# Fitting a Minibinder to Ribosomal Protein uL6

An aspartate sits on a loop of large ribosomal subunit protein uL6 from Gloeobacter violaceus, at one end of a site spanning strands, loops and helices. This protein is our target, and a 63-residue helical minibinder is our starting point.

Target sequence: MSRIGKLPIAIPPKVEVTLDGRRVVVKGPKGTLDLTLPDSVEVVREDGRLLVTRRGESRRAREQHGLGRTLVANMVTGVTTGFTKPMQIAGVGYRVALTGRKLTINAGFSHPIEIELPAGIDIEVDPKASAIAGTRNQQGFNFVIKGFDKQAVGDLAAKIRDIRPPEPYKGKGIRYTAEKILLKAGKSGKK

Starting binder: SEAERQLRRRVEFYEGLLAHYDAHIEALRRAGDDEAIRERIRELEREREAVLEFYRRLLRENQ

Co-folded model of the target and the binder:
Amino acid sequence: MSRIGKLPIAIPPKVEVTLDGRRVVVKGPKGTLDLTLPDSVEVVREDGRLLVTRRGESRRAREQHGLGRTLVANMVTGVTTGFTKPMQIAGVGYRVALTGRKLTINAGFSHPIEIELPAGIDIEVDPKASAIAGTRNQQGFNFVIKGFDKQAVGDLAAKIRDIRPPEPYKGKGIRYTAEKILLKAGKSGKK
Amino acid sequence: SEAERQLRRRVEFYEGLLAHYDAHIEALRRAGDDEAIRERIRELEREREAVLEFYRRLLRENQ
């Protein structure tokens, strides 16, 4: 018997899991996700838990096993607790606002940038400006992207950051809240 | 009052994020202890700490 007990995935209440060989469907309060796992990976149900197993001992099988376990765990987490990506926009006149499903971003362009939120994604904004750590005295706003699909949350977060990445002198721009930004010295004549 | 409602919404915003991180980290701890899981927990802990700093500041500024 392969060693499958090391890495069980608990099935929380209100989560339904459907297994058909390598196909996994996970339904929960926040949504439904499905996935077909790599060839050497299977999922079985045992005592209210999911066990991810592999066929074979090759390097590829071990890599696929680890990936498969992570993907299934993310499906369960996503449909129950969800995923978040906290972000910040820093700079004078820079801001984000949500109206319905439309996110409006003002980041120093001649017009606001508008993004229609994909299904299953929500954004919450702290409406009060705060000092943003890791900047040179910049004020800004905290906001968070939420969703049940980890990749969708991450993809939208990256798209938003790329609208105006942090600049290296004051730290103005859009960043992930936990991102470390290295700032350049402000005076080029310093000896 | 409107100021009290705004403060409550902001408190709920940060408390919701902190609760989310706590739940996610706990779920990962139950999933196992390999290096990939430990690295993901460290990432979440860094994000949680950054959010906690704003939450603590919010509470101090509104005493």

All structures and binding effects here are computed, and only experiments could confirm them. Each design is made from, and compared with, the best one so far, called the template.

## Design 1

What happens with R to H at position 10 and R to W at position 30, both in the binder's first helix?

Prediction: The pair is strongly disfavored by the calculation. Binder R10 packs against target D126 and K128 and forms a salt bridge with D126, while R30 has no steady contact. The variant has no reliable pose. Shorter, mostly neutral histidine may break the bridge, but tryptophan could also contribute.

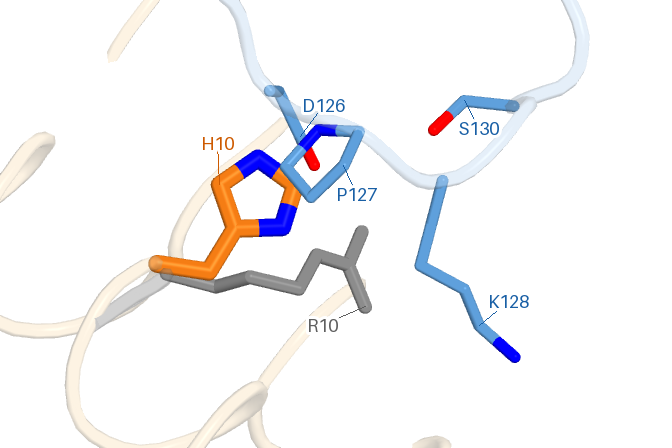
R to H at position 10, overlaid on the template's pose near target D126 and K128, with the old side chain gray, the new one orange and target residues blue. The close-ups each come from a single predicted structure, whose polar contacts are dashed; the discussion ignores those that don't recur across predictions.

## Design 2

How do F to W at position 13 and A to Q at position 50, one in each helix, fare?

Prediction: The calculation strongly disfavors them. In the template, F13 rests on target E124, D126, F143 and V144, and A50 on target T177. Both replacements are larger, so crowding at either could explain why no dependable pose emerges.

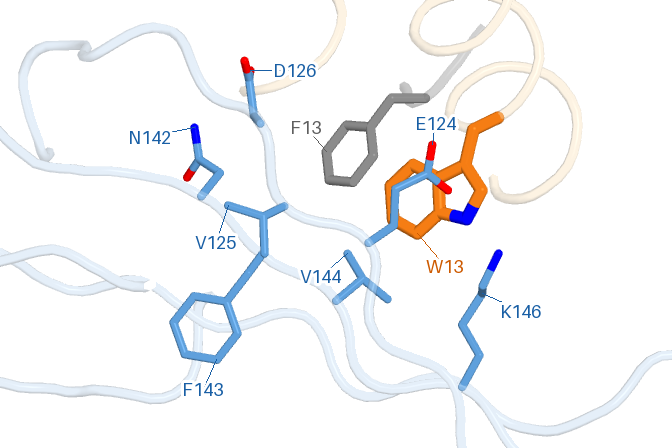
F to W at position 13, with target E124, D126, F143 and V144.

## Design 3

What about R to Q at position 10 with Y to R at position 21?

Prediction: This design is heavily disfavored, and its placement is uncertain. Glutamine lacks the charge that pairs with target D126, and arginine replaces a first-helix ring lying on target P86. Either loss could matter.

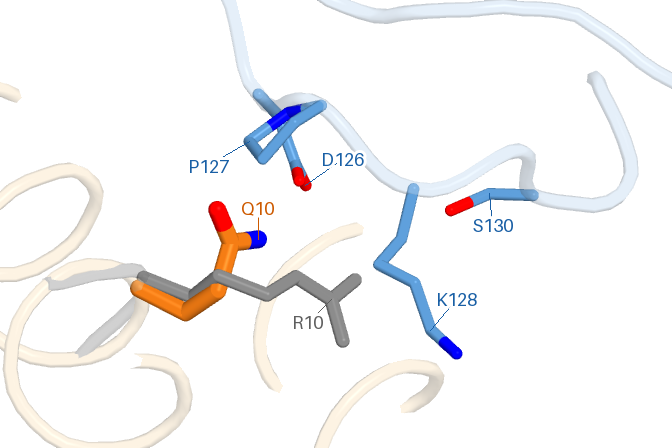
R to Q at position 10, overlaid on the template's pose near target D126 and K128.

## Design 4

What does H to D at position 20, in the first helix, do?

Prediction: It is strongly disfavored. Binder H20 lies along target T81 through T84, hydrogen bonding to T84 and the G82 backbone. Aspartate gives no reliable pose, plausibly because it trades that ring for a short, charged group that cannot donate hydrogen bonds.

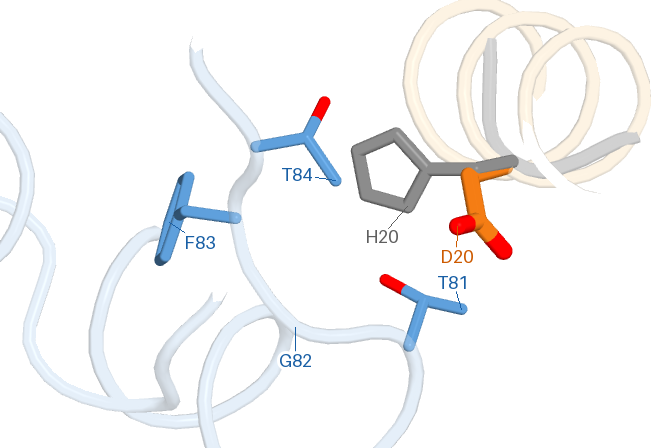
H to D at position 20, overlaid on the template's pose near target T81 through T84.

## Design 5

Suppose we combine Y to N at position 14, in the first helix, with R to E at position 40, in the second?

Prediction: The combination is sharply disfavored, leaving no trustworthy pose. Binder Y14 packs on target D126 and hydrogen bonds to D126 and N142, which asparagine may be too short to reach. Glutamate removes a positive charge near target K150, but its own effect cannot be separated here.

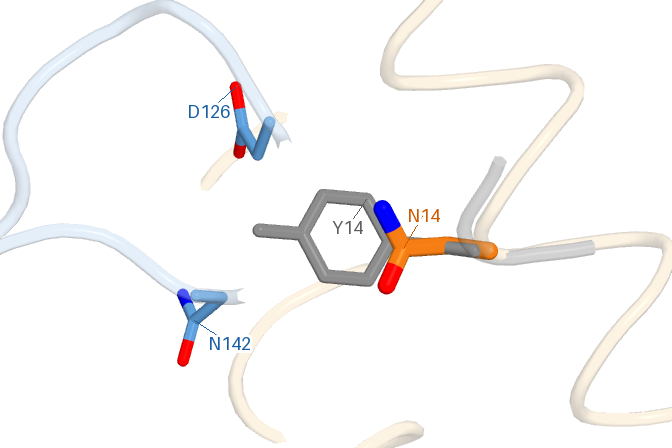
Y to N at position 14, overlaid on the template's pose near target D126 and N142.

## Design 6

How does the calculation treat Y to F at position 21 with E to S at position 47?

Prediction: It strongly disfavors the pair and cannot place the binder with confidence. Phenylalanine keeps the ring that meets target P86 but drops the hydroxyl. Serine lacks the charge and reach of second-helix E47, which bridges to target K85 and touches A178.

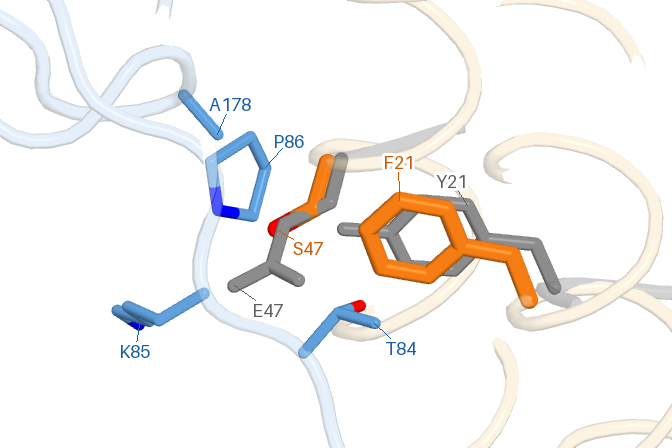
Y to F at position 21 and E to S at position 47, overlaid on the template's pose near target K85, P86 and A178.

## Design 7

What follows from A to V at position 23, in the first helix?

Prediction: Valine is disfavored. Binder A23 only grazes target T81, so contacts say little about why the pose becomes uncertain. Valine's lower preference for helices is one possibility.

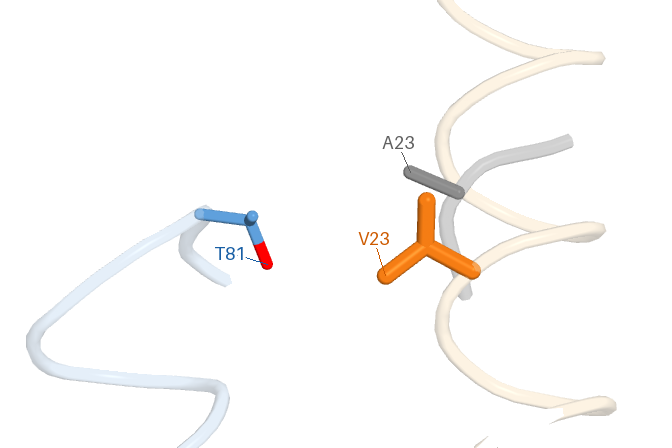
A to V at position 23, with target T81.

## Design 8

And E to L at position 47?

Prediction: This substitution is strongly disfavored, with no dependable pose. Leucine offers packing surface but cannot form the salt bridge to target K85. Serine cannot either, which suggests that the negative charge matters.

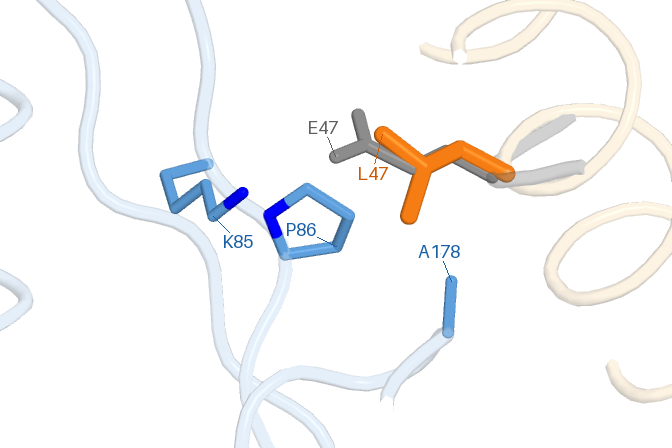
E to L at position 47, overlaid on the template's pose near target K85, P86 and A178.

## Design 9

What comes of A to P at position 50?

Prediction: Proline is favored by the calculation, and this design becomes the template. Binder P50 touches target A178 as well as T177, while binder F54 loses contact with target Q88. The added packing may offset proline's usual cost within a helix.

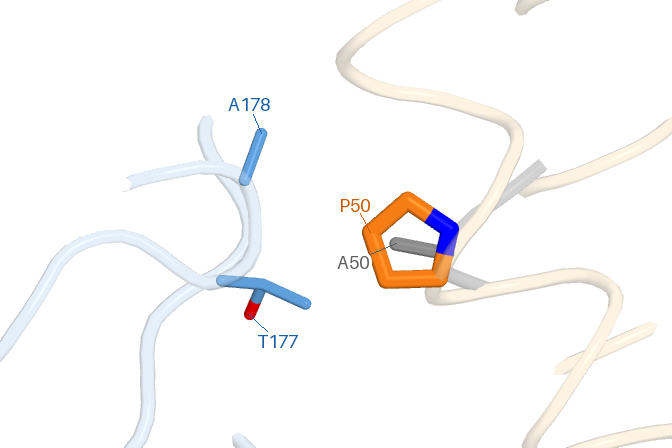
A to P at position 50, with target T177 and A178.

## Design 10

Now what about R to E at position 40 with P to A at position 50?

Prediction: The pair is favored and gives the next template. Where binder R40 faced the like charge of target K150, E40 forms a salt bridge and also hydrogen bonds to target N74. A50 keeps both of proline's contacts.

The pose shifts: binder D34 and the A31 backbone engage target R69, while binder F13 leaves target N142 and F143. Since only E40 now differs from the start, it accounts for the gain over that design, probably by turning repulsion into attraction.

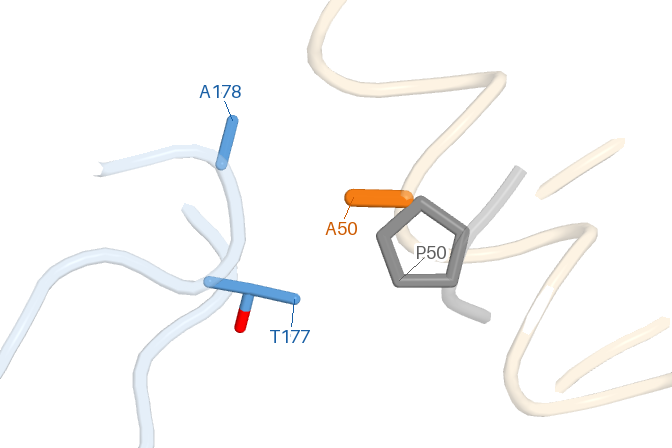
P to A at position 50, with target T177 and A178.

## Design 11

How does D to S at position 34, in the binder's loop, compare?

Prediction: The calculation disfavors it. Binder D34 touches target G66 and pairs with R69, whereas serine makes no steady contact. The missing charge is a likely cause.

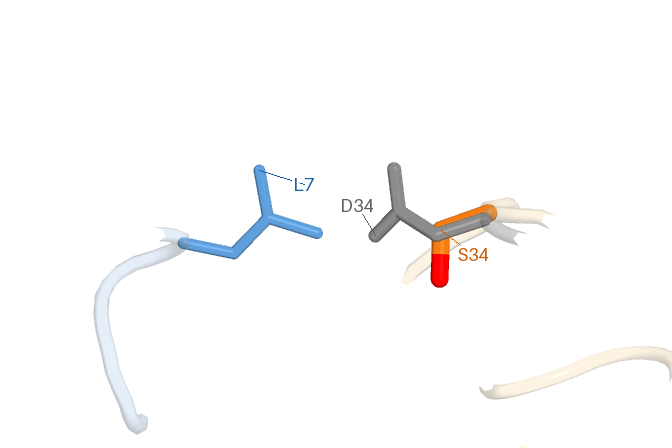
D to S at position 34 near target L7, with the old binder overlaid on the new pose.

## Design 12

What is the effect of H to Q at position 20?

Prediction: Glutamine is disfavored. Histidine packs against target T81, G82 and T84 and bonds to the G82 backbone, but glutamine merely brushes the two threonines. Binder Y14 also stops packing on target D126. Polarity alone seems a poor substitute for the ring.

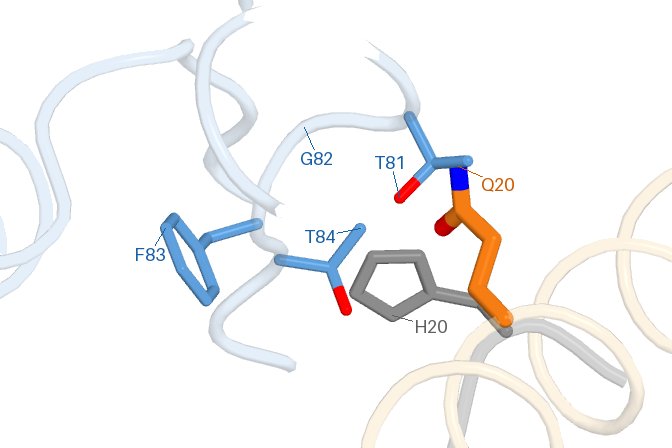
H to Q at position 20, with target T81 through T84.

## Design 13

Where does V to I at position 51, in the second helix, lead?

Prediction: It is favored, so I51 joins the template. Both side chains rest on target P86, and isoleucine's extra carbon may improve that nonpolar fit. Elsewhere, binder Y21 gains a hydrogen bond to target T84, and binder R57 packs against target A131.

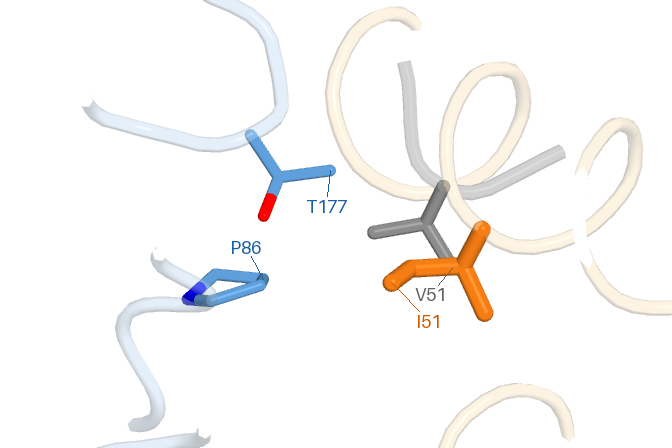
V to I at position 51, with target P86 and T177.

## Design 14

What if Y to N at position 14 accompanies E to L at position 40?

Prediction: Together they are strongly disfavored, and no reliable pose remains. The design removes both the tyrosine bonded to target D126 and N142 and the glutamate paired with target K150, so neither can take the blame alone.

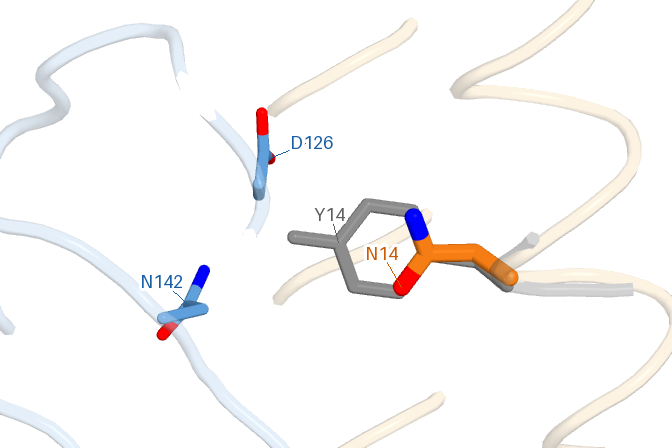
Y to N at position 14, overlaid on the template's pose near target D126 and N142.

## Design 15

How about R to E at position 57, late in the second helix?

Prediction: The reversal is disfavored by the calculation. Binder R57 lies against target A131 and hydrogen bonds to its backbone, while E57 finds no steady partner. Arginine's length and hydrogen-bond donors probably suit this loop better.

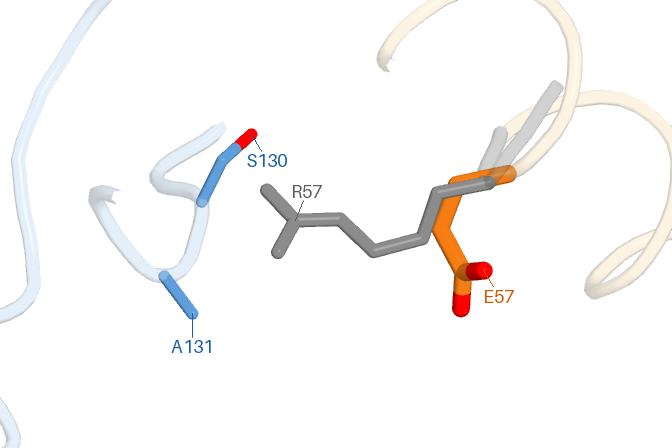
R to E at position 57, with target S130 and A131.

## Design 16

What does Y to K at position 14 bring?

Prediction: Lysine is heavily disfavored and leaves the pose uncertain. It could in principle pair with target D126, but tyrosine's ring and its bonds to both D126 and N142 appear more valuable. This fits both asparagine designs.

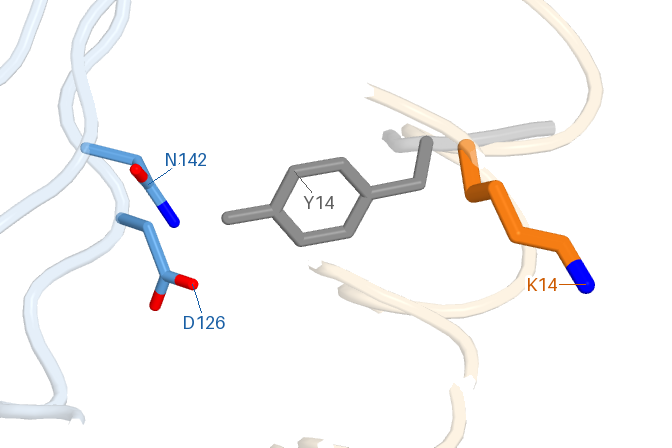
Y to K at position 14, overlaid on the template's pose near target D126 and N142.

## Design 17

How do D to E at position 34 and I to T at position 51 fare?

Prediction: The calculation strongly disfavors them, finding no dependable pose. In this template, binder D34 only skims target L7, and glutamate keeps its charge. Smaller, polar threonine may suit target P86 less well than isoleucine, though the effects are not separated.

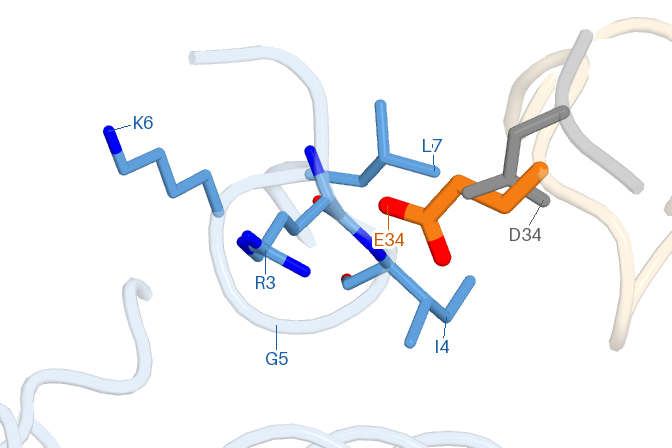
D to E at position 34, overlaid on the template's pose near target R3 through L7.

## Design 18

What happens with R to K at position 10?

Prediction: Lysine is strongly disfavored, and the binder's placement becomes unreliable. The charge is retained, so arginine's flat, multi-donor tip probably matters against target D126 and K128. Histidine and glutamine lack that group too.

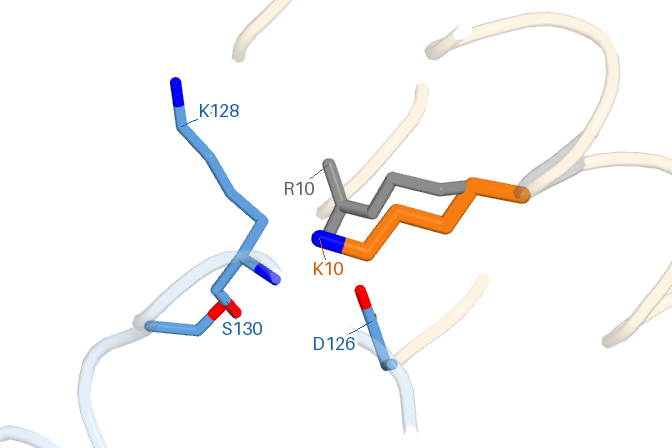
R to K at position 10, overlaid on the template's pose near target D126 and K128.

## What the target wants

Design 13 is the best overall, carrying R to E at position 40 and V to I at position 51. It is strongly favored over the start, with a confidently predicted interface.

Final binder: SEAERQLRRRVEFYEGLLAHYDAHIEALRRAGDDEAIREEIRELEREREAILEFYRRLLRENQ

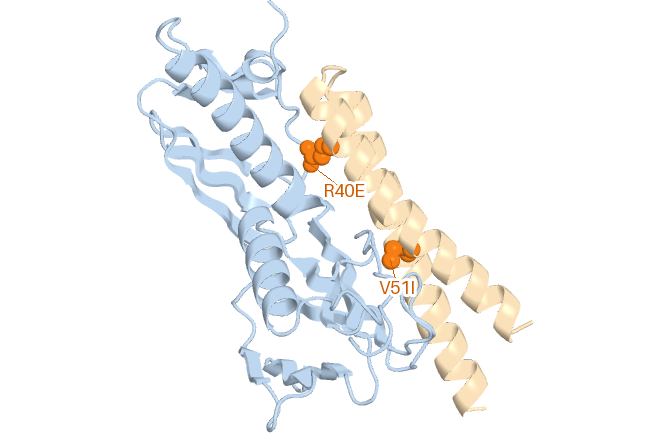
The final complex, with the target pale blue, the binder pale orange and side chains that differ from the start as orange spheres.

On the binder's first helix, the predictions favor R10 and Y14 around target D126, and the H20 ring against target T81 and T84. On the second, they favor acidic E40 and E47 opposite target K150 and K85, nonpolar I51 on target P86, and R57 at the target A131 backbone. Position 50 accepts compact alanine or proline. Binder F13, L17, Y21, H24 and F54 add packing, though none is tested alone.

The predictions argue against a positive charge facing target K150, stripping the charge from binder position 34 or 47, and valine at position 23. They also discourage replacing binder R10, Y14, H20 or R57, since at this site shape appears to count alongside charge.